Nanobody mutations against 5-hydroxyisourate hydrolase

The target is 5-hydroxyisourate hydrolase: MGRLTTHVLDTAAGTPGKDLAITLFKIVNNLRQPIKTVRTNHDGRCEAPLLEGEALQAGIYELDFAVGDYYRAAGVSLPDPAFLDVVTLRFGVADAGAHYHVPLLVSPWSYSTYRGS

The starting nanobody, numbered sequentially rather than by an antibody scheme: EVQLVESGGGLVQPGGSLTLSCAASGFTSTPFLMAWYRQAPGKKRELVAYILVDGGTFYMKSVKGRFTISRDNAKNSVYLQMNSLRAEDTAVYYCAAYDADTDYLYWGQGTLVTVSS

The two are predicted to dock like this:
Amino acid sequence: MGRLTTHVLDTAAGTPGKDLAITLFKIVNNLRQPIKTVRTNHDGRCEAPLLEGEALQAGIYELDFAVGDYYRAAGVSLPDPAFLDVVTLRFGVADAGAHYHVPLLVSPWSYSTYRGS
Amino acid sequence: EVQLVESGGGLVQPGGSLTLSCAASGFTSTPFLMAWYRQAPGKKRELVAYILVDGGTFYMKSVKGRFTISRDNAKNSVYLQMNSLRAEDTAVYYCAAYDADTDYLYWGQGTLVTVSS
Repeated sequence: MGRLTTHVLDTAAGTPGKDLAITLFKIVNNLRQPIKTVRTNHDGRCEAPLLEGEALQAGIYELDFAVGDYYRAAGVSLPDPAFLDVVTLRFGVADAGAHYHVPLLVSPWSYSTYRGS
Repeated sequence: EVQLVESGGGLVQPGGSLTLSCAASGFTSTPFLMAWYRQAPGKKRELVAYILVDGGTFYMKSVKGRFTISRDNAKNSVYLQMNSLRAEDTAVYYCAAYDADTDYLYWGQGTLVTVSS
């Protein structure tokens, strides 16, 4: 059964990215259709898959990570505008039956992602 | 069992150089990210540099140009060449490795670097 999951690691602090807002979109006809907004738990994870089962369909998706708000809430001084304020990951789901793990490793100055399993 | 073992810390004069090494064992695949963090007395732990499995690197501004991170994927080892050392570089340096398979950040025990006349 297919599912979409994510995880946030705060590489600047070396800790999970706790209480970070993530908004999921599906891209239909080049327009962003919001599906949901969630916040990461104390491990930097979502309590449930972002999508699972029939809710996960083949197509193009985006995840918006509210990195600027996260660092400001943690007391980190950021420039205005922040270099990384909202980090958007656009990715494709070709196989709706597969697991797509799309984590974010992030600092105020850089980020990385990869497809996990 | 995952283990990270740092070596190479010590006392060095300002302007000197030092190479830190960290050997990682117990990973089933090559760590996605390996990193050095440091913690000076009375300060929070901070990222110094990281290196991705594909060789991509990031450096904190205060060390860029003076420090070089490198890794040997065959040995699962990461190195930090520290040149032009300053008193403010005095800290305990920690090796860290992010395992994409377990989705977890692992830590070494730390090695002390003292930059002093």

Every structure and binding outcome here is a computer prediction, not a measurement.

1. What follows from changing Y to N at position 50 of the binder, where the tyrosine hydrogen-bonds to target S110? Prediction: Computed binding goes down sharply, and the starting design remains the reference, the best design so far. The candidate cannot be placed reliably on the target, so its contacts are unknown. Perhaps a small amide cannot fill the space of a ring.

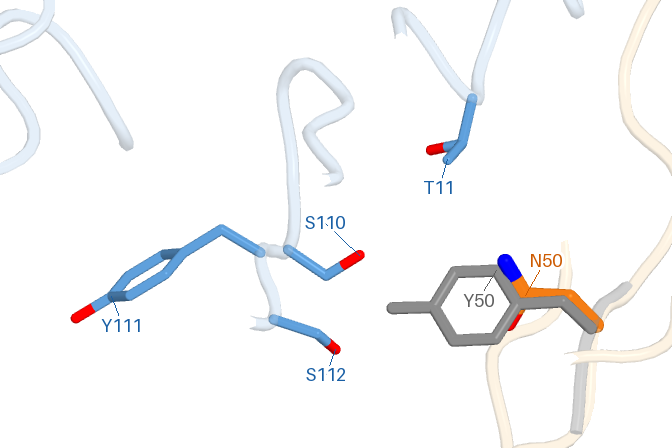
Y to N at position 50, with the old side chain gray, the new one orange and target T11, S110, Y111 and S112 blue. Only one of the repeated predictions is pictured each time, with dashes for its possible hydrogen bonds; the discussion ignores those that don't recur across predictions.

2. Binder L105 rests against target L9 and G14. How does L to N at position 105 fare? Prediction: The candidate ranks lower, and leucine stays. Asparagine still meets L9 but no longer G14, which suggests that this patch prefers a nonpolar side chain.

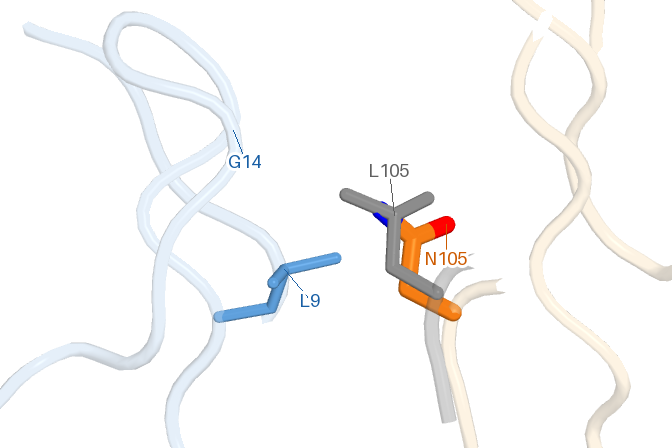
L to N at position 105, beside target L9 and G14.

3. What about S to D at position 29, P to F at position 31 and F to E at position 58, when only F58 has a steady partner, target W109? Prediction: This is a predicted gain, and the candidate becomes the reference. E58 lies against target S110, while D29 and F31 make no lasting contact. A backbone hydrogen bond to target R45 passes from binder D103 to T102, D103 loses its bond to target H7, and binder L105 leaves target L9. No single mutation can take the credit.

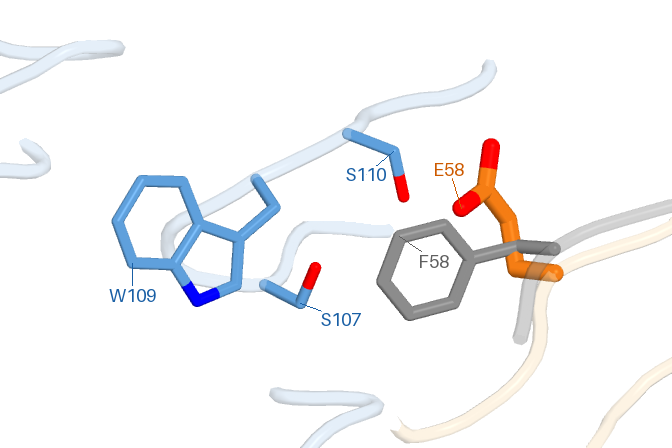
F to E at position 58, with target S107, W109 and S110.

4. Binder F32 touches target L105 and Y114, while binder D103 meets target H7, forms a salt bridge with R45 and hydrogen-bonds to H101. What comes of F to Y at position 32 with D to E at position 103? Prediction: Computed binding goes up, and both mutations enter the reference. Y32 keeps the ring's contacts and adds a hydrogen bond to target S112, while E103 retains the salt bridge and the H101 bond. The binder backbone gains a bond from A100 to target Y114 and loses the one from T102. The added hydroxyl may help, but its effect is not isolated.

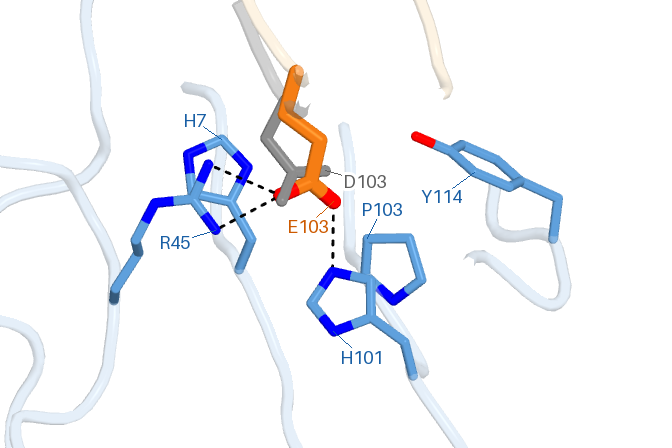
D to E at position 103, among target H7, R45 and H101.

5. Binder D29 and D54 have no steady partners, whereas E103 engages target H7, R45 and H101. Where do D to N at position 29, D to N at position 54 and E to D at position 103 lead? Prediction: The ranking is about level, and the reference stands. Neither asparagine engages the target, and the A100 backbone bond disappears. D103 keeps the salt bridge and the H101 bond, so either acid seems to serve.

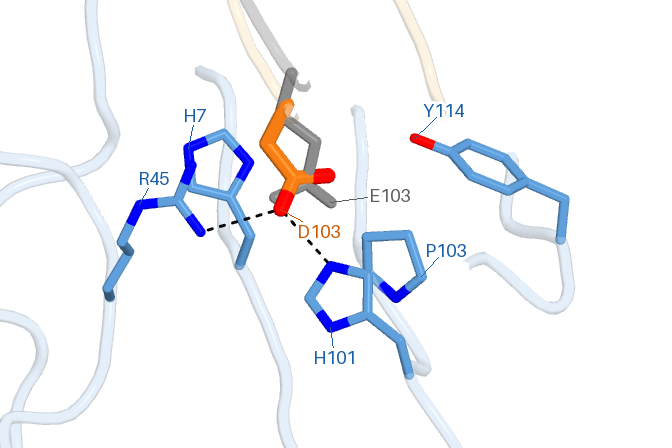
E to D at position 103, among target H7, R45 and H101.

6. With binder E103 facing target H7, R45 and H101, and binder L105 on target G14, what is the effect of E to L at position 103 plus L to Q at position 105? Prediction: The pair is strongly disfavored by the calculation and is dropped. L103 touches the same residues without the salt bridge or hydrogen bond, Q105 meets target L9 and G14, and the binder's T102 backbone bonds to R45. A greasy group in a polar site and a polar group on a nonpolar patch could each contribute.

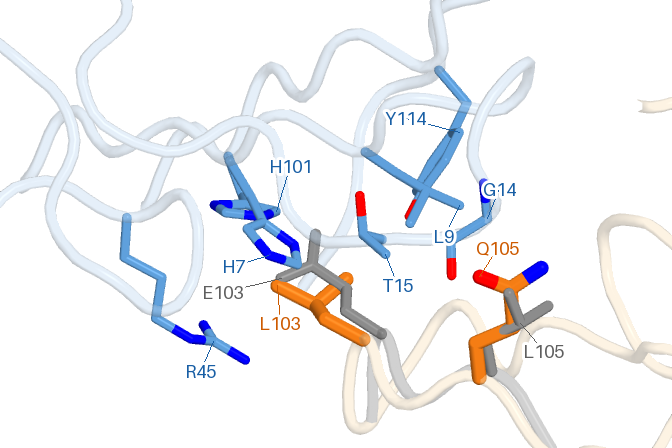
E to L at position 103 and L to Q at position 105, with target H7, L9, G14, R45 and H101.

7. Binder Y32 lies against target L105 and Y114 and hydrogen-bonds to S112. What does Y to L at position 32 do? Prediction: It makes a poorer predicted binder, so tyrosine stays. Leucine reaches only Y114. Binder Y98 leaves Y114 and bonds to target H7, A100 loses its backbone bond, and E103 settles against target R45. The ring at position 32 may therefore help organize its neighbors.

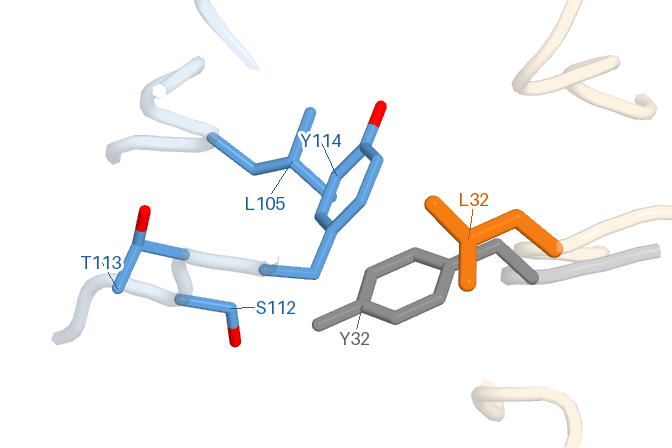
Y to L at position 32, with target L105, S112 and Y114.

8. Binder F31 and D54 lack stable contacts, and E58 only grazes target S107, W109 and S110. How do F to P at position 31, D to S at position 54 and E to F at position 58 compare? Prediction: Computed binding is essentially unchanged, and the reference is kept. F58 rests on W109 and S110, P31 and S54 find no partner, and the A100 backbone bond goes. Position 58 appears to accept quite different chemistries.

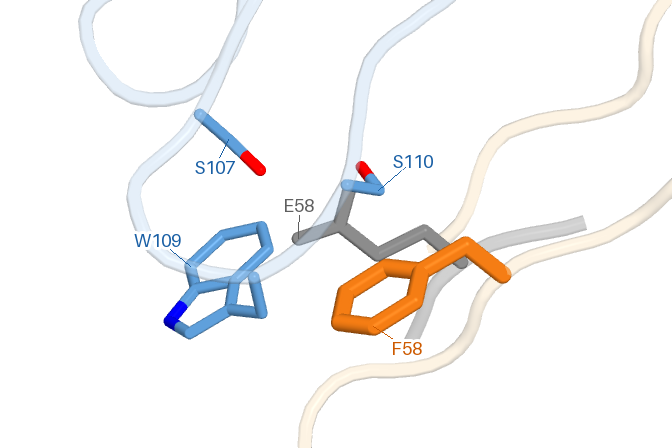
E to F at position 58, with target S107, W109 and S110.

9. Binder G56 makes no lasting contact with the target. Does G to S at position 56 matter? Prediction: The candidate ranks about the same and is not adopted. Serine finds no partner either, which probably explains the indifference.

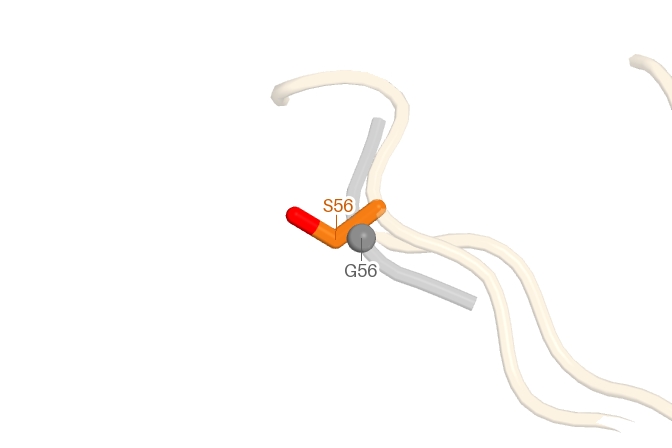
G to S at position 56, with no target residue close enough to draw.

10. What happens with E to T at position 103, where glutamate touches target H7, bonds to H101 and pairs with the charge of R45? Prediction: There is no clear predicted gain or loss, so E103 remains. Threonine touches both histidines and hydrogen-bonds to R45, as does the backbone of binder T102. Neutral hydrogen bonds can apparently stand in for the salt bridge.

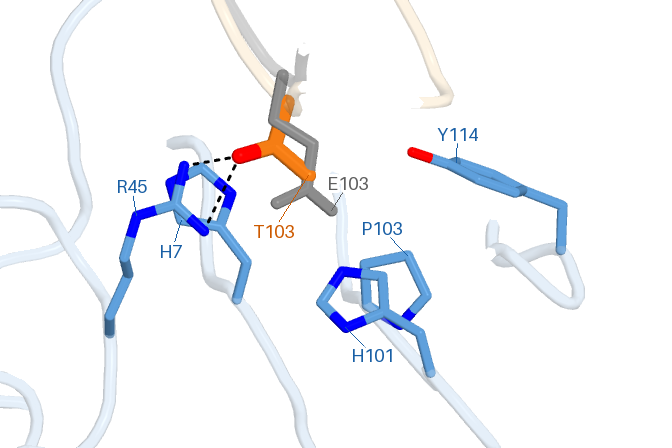
E to T at position 103, among target H7, R45 and H101.

11. In the reference, binder Y50 leans on target T11 and hydrogen-bonds to S110. How does Y to H at position 50 rank? Prediction: It ranks higher and becomes the reference. Histidine only brushes T11 and S110, so the contacts do not explain the improvement. Given the asparagine result, a compact ring may suit this space.

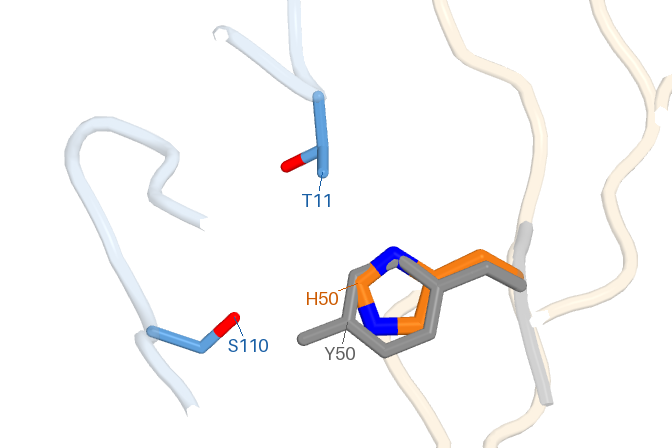
Y to H at position 50, beside target T11 and S110.

12. Binder L105 sits against target G14. What results from L to G at position 105? Prediction: The predicted loss is large, and leucine is retained. Glycine has no steady contact, and binder L33 parts from the target's own L105, although binder E103 gains a bond to target H7. As with asparagine, the likely cost is the missing nonpolar cover over G14.

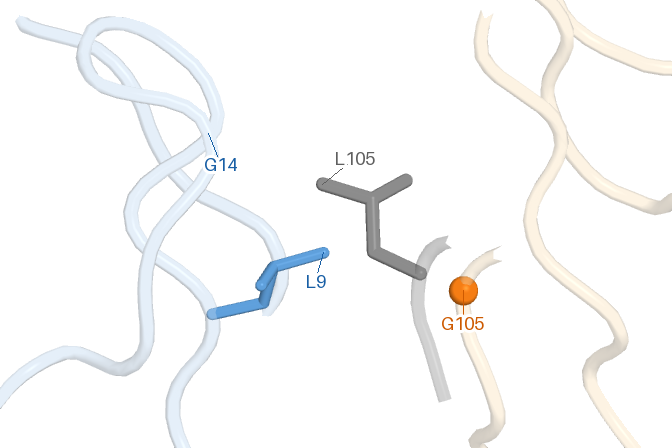
L to G at position 105, beside target L9 and G14.

13. Binder F31 has no regular partner on the target. What does F to P at position 31 do alone? Prediction: Computed binding holds about level, and the reference keeps F31. Proline also stays unengaged, and the A100 backbone bond to target Y114 is lost. Neither that bond nor this phenyl ring seems essential.

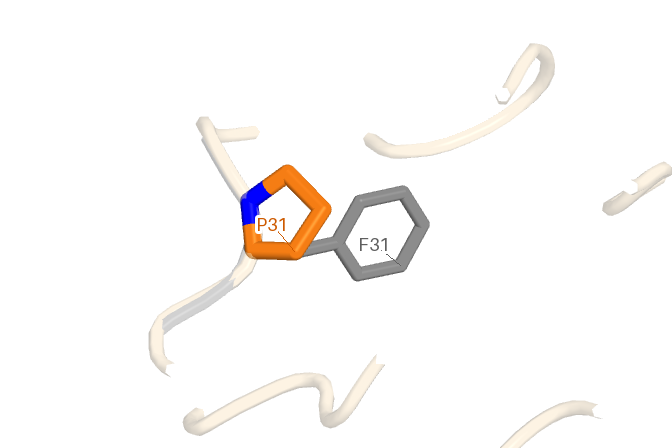
F to P at position 31, with no target residue close enough to draw.

14. Binder Y32 contacts target L105, S112 and Y114, and E58 now hydrogen-bonds to target S107 and S110. What of Y to L at position 32 together with E to N at position 58? Prediction: The calculation disfavors this candidate, and the reference stands. L32 keeps only Y114, N58 touches target W109 in place of the serine bonds, and binder L33 loses target L105. The leucine mutation was costly alone and may account for this result too.

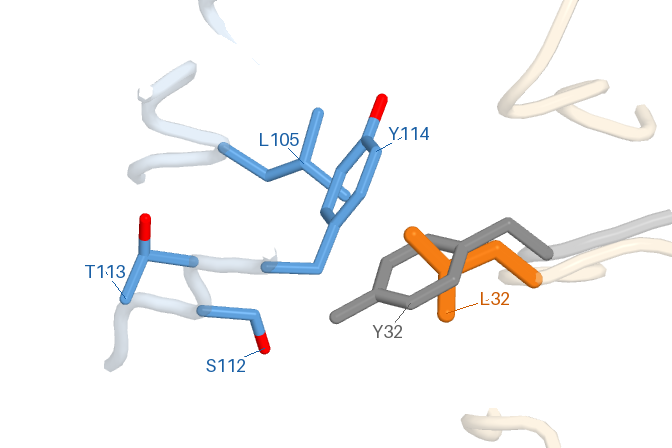
Y to L at position 32, with target L105, S112 and Y114.

15. How does Y to D at position 32 play out, replacing the ring that meets target L105, S112 and Y114? Prediction: The candidate is a far poorer predicted binder and is set aside. D32 touches and hydrogen-bonds to Y114, but binder Y98 shifts from Y114 to target H7, and the A100 backbone bond breaks. Binder L52 picks up target S112. A short, charged side chain probably suits this largely nonpolar surface poorly.

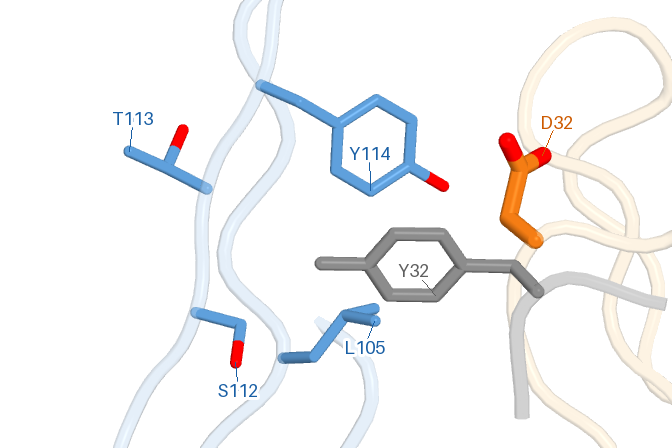
Y to D at position 32, with target L105, S112 and Y114.

16. Binder Y32, L33 and Y98 all touch target L105. Both tyrosines also meet target Y114, with Y32 reaching S112 and Y98 reaching L9. What follows from Y to A at position 32, L to M at position 33 and Y to K at position 98? Prediction: Computed binding falls steeply, and the reference is unchanged. No reliable bound arrangement emerges. Removing both rings plausibly dismantles this cluster, though the mutations cannot be judged separately.

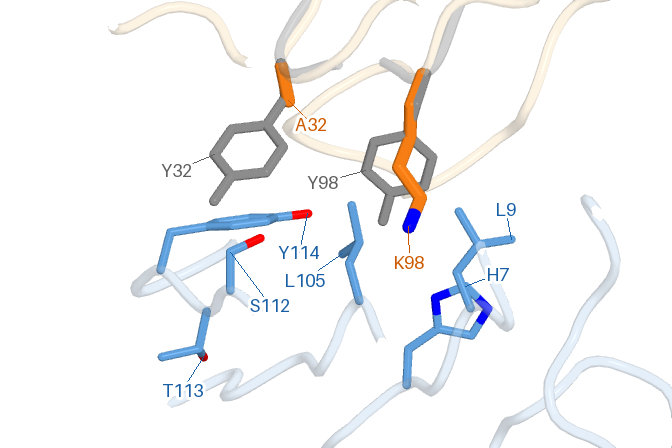
Y to A at position 32 and Y to K at position 98, laid onto the reference's pose near target L9, L105, S112 and Y114.

The best design overall is candidate 11, a far better predicted binder than the start, carrying D29, F31, Y32, H50, E58 and E103 with a confidently modelled interface: EVQLVESGGGLVQPGGSLTLSCAASGFTDTFYLMAWYRQAPGKKRELVAHILVDGGTEYMKSVKGRFTISRDNAKNSVYLQMNSLRAEDTAVYYCAAYDADTEYLYWGQGTLVTVSS

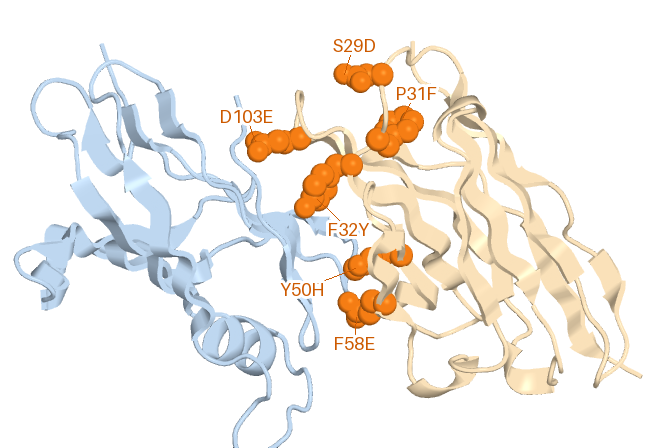
The final complex, with the target pale blue, the binder pale orange and side chains that differ from the start as orange spheres.

What, then, does this target want? The predictions favor an aromatic cluster over target L105 and Y114, with tyrosine at binder position 32 also bonding to target S112, alongside binder L33 and Y98. They favor leucine at binder position 105 over target G14, and histidine at position 50. Binder position 103 suits a polar partner for target R45, whether glutamate, aspartate or threonine. Binder E58 bonds to target S107 and S110 but appears replaceable, and positions 29, 31, 54 and 56 make no steady contact. The binder's framework residues Y37, R45, L47 and W107 hold the target stretch from T11 to G14, though no mutation tests them.

The predictions argue against leucine or aspartate at binder position 32, asparagine at 50, and glycine or asparagine at 105. They also disfavor combining a nonpolar residue at 103 with a polar one at 105, or stripping the cluster of its rings.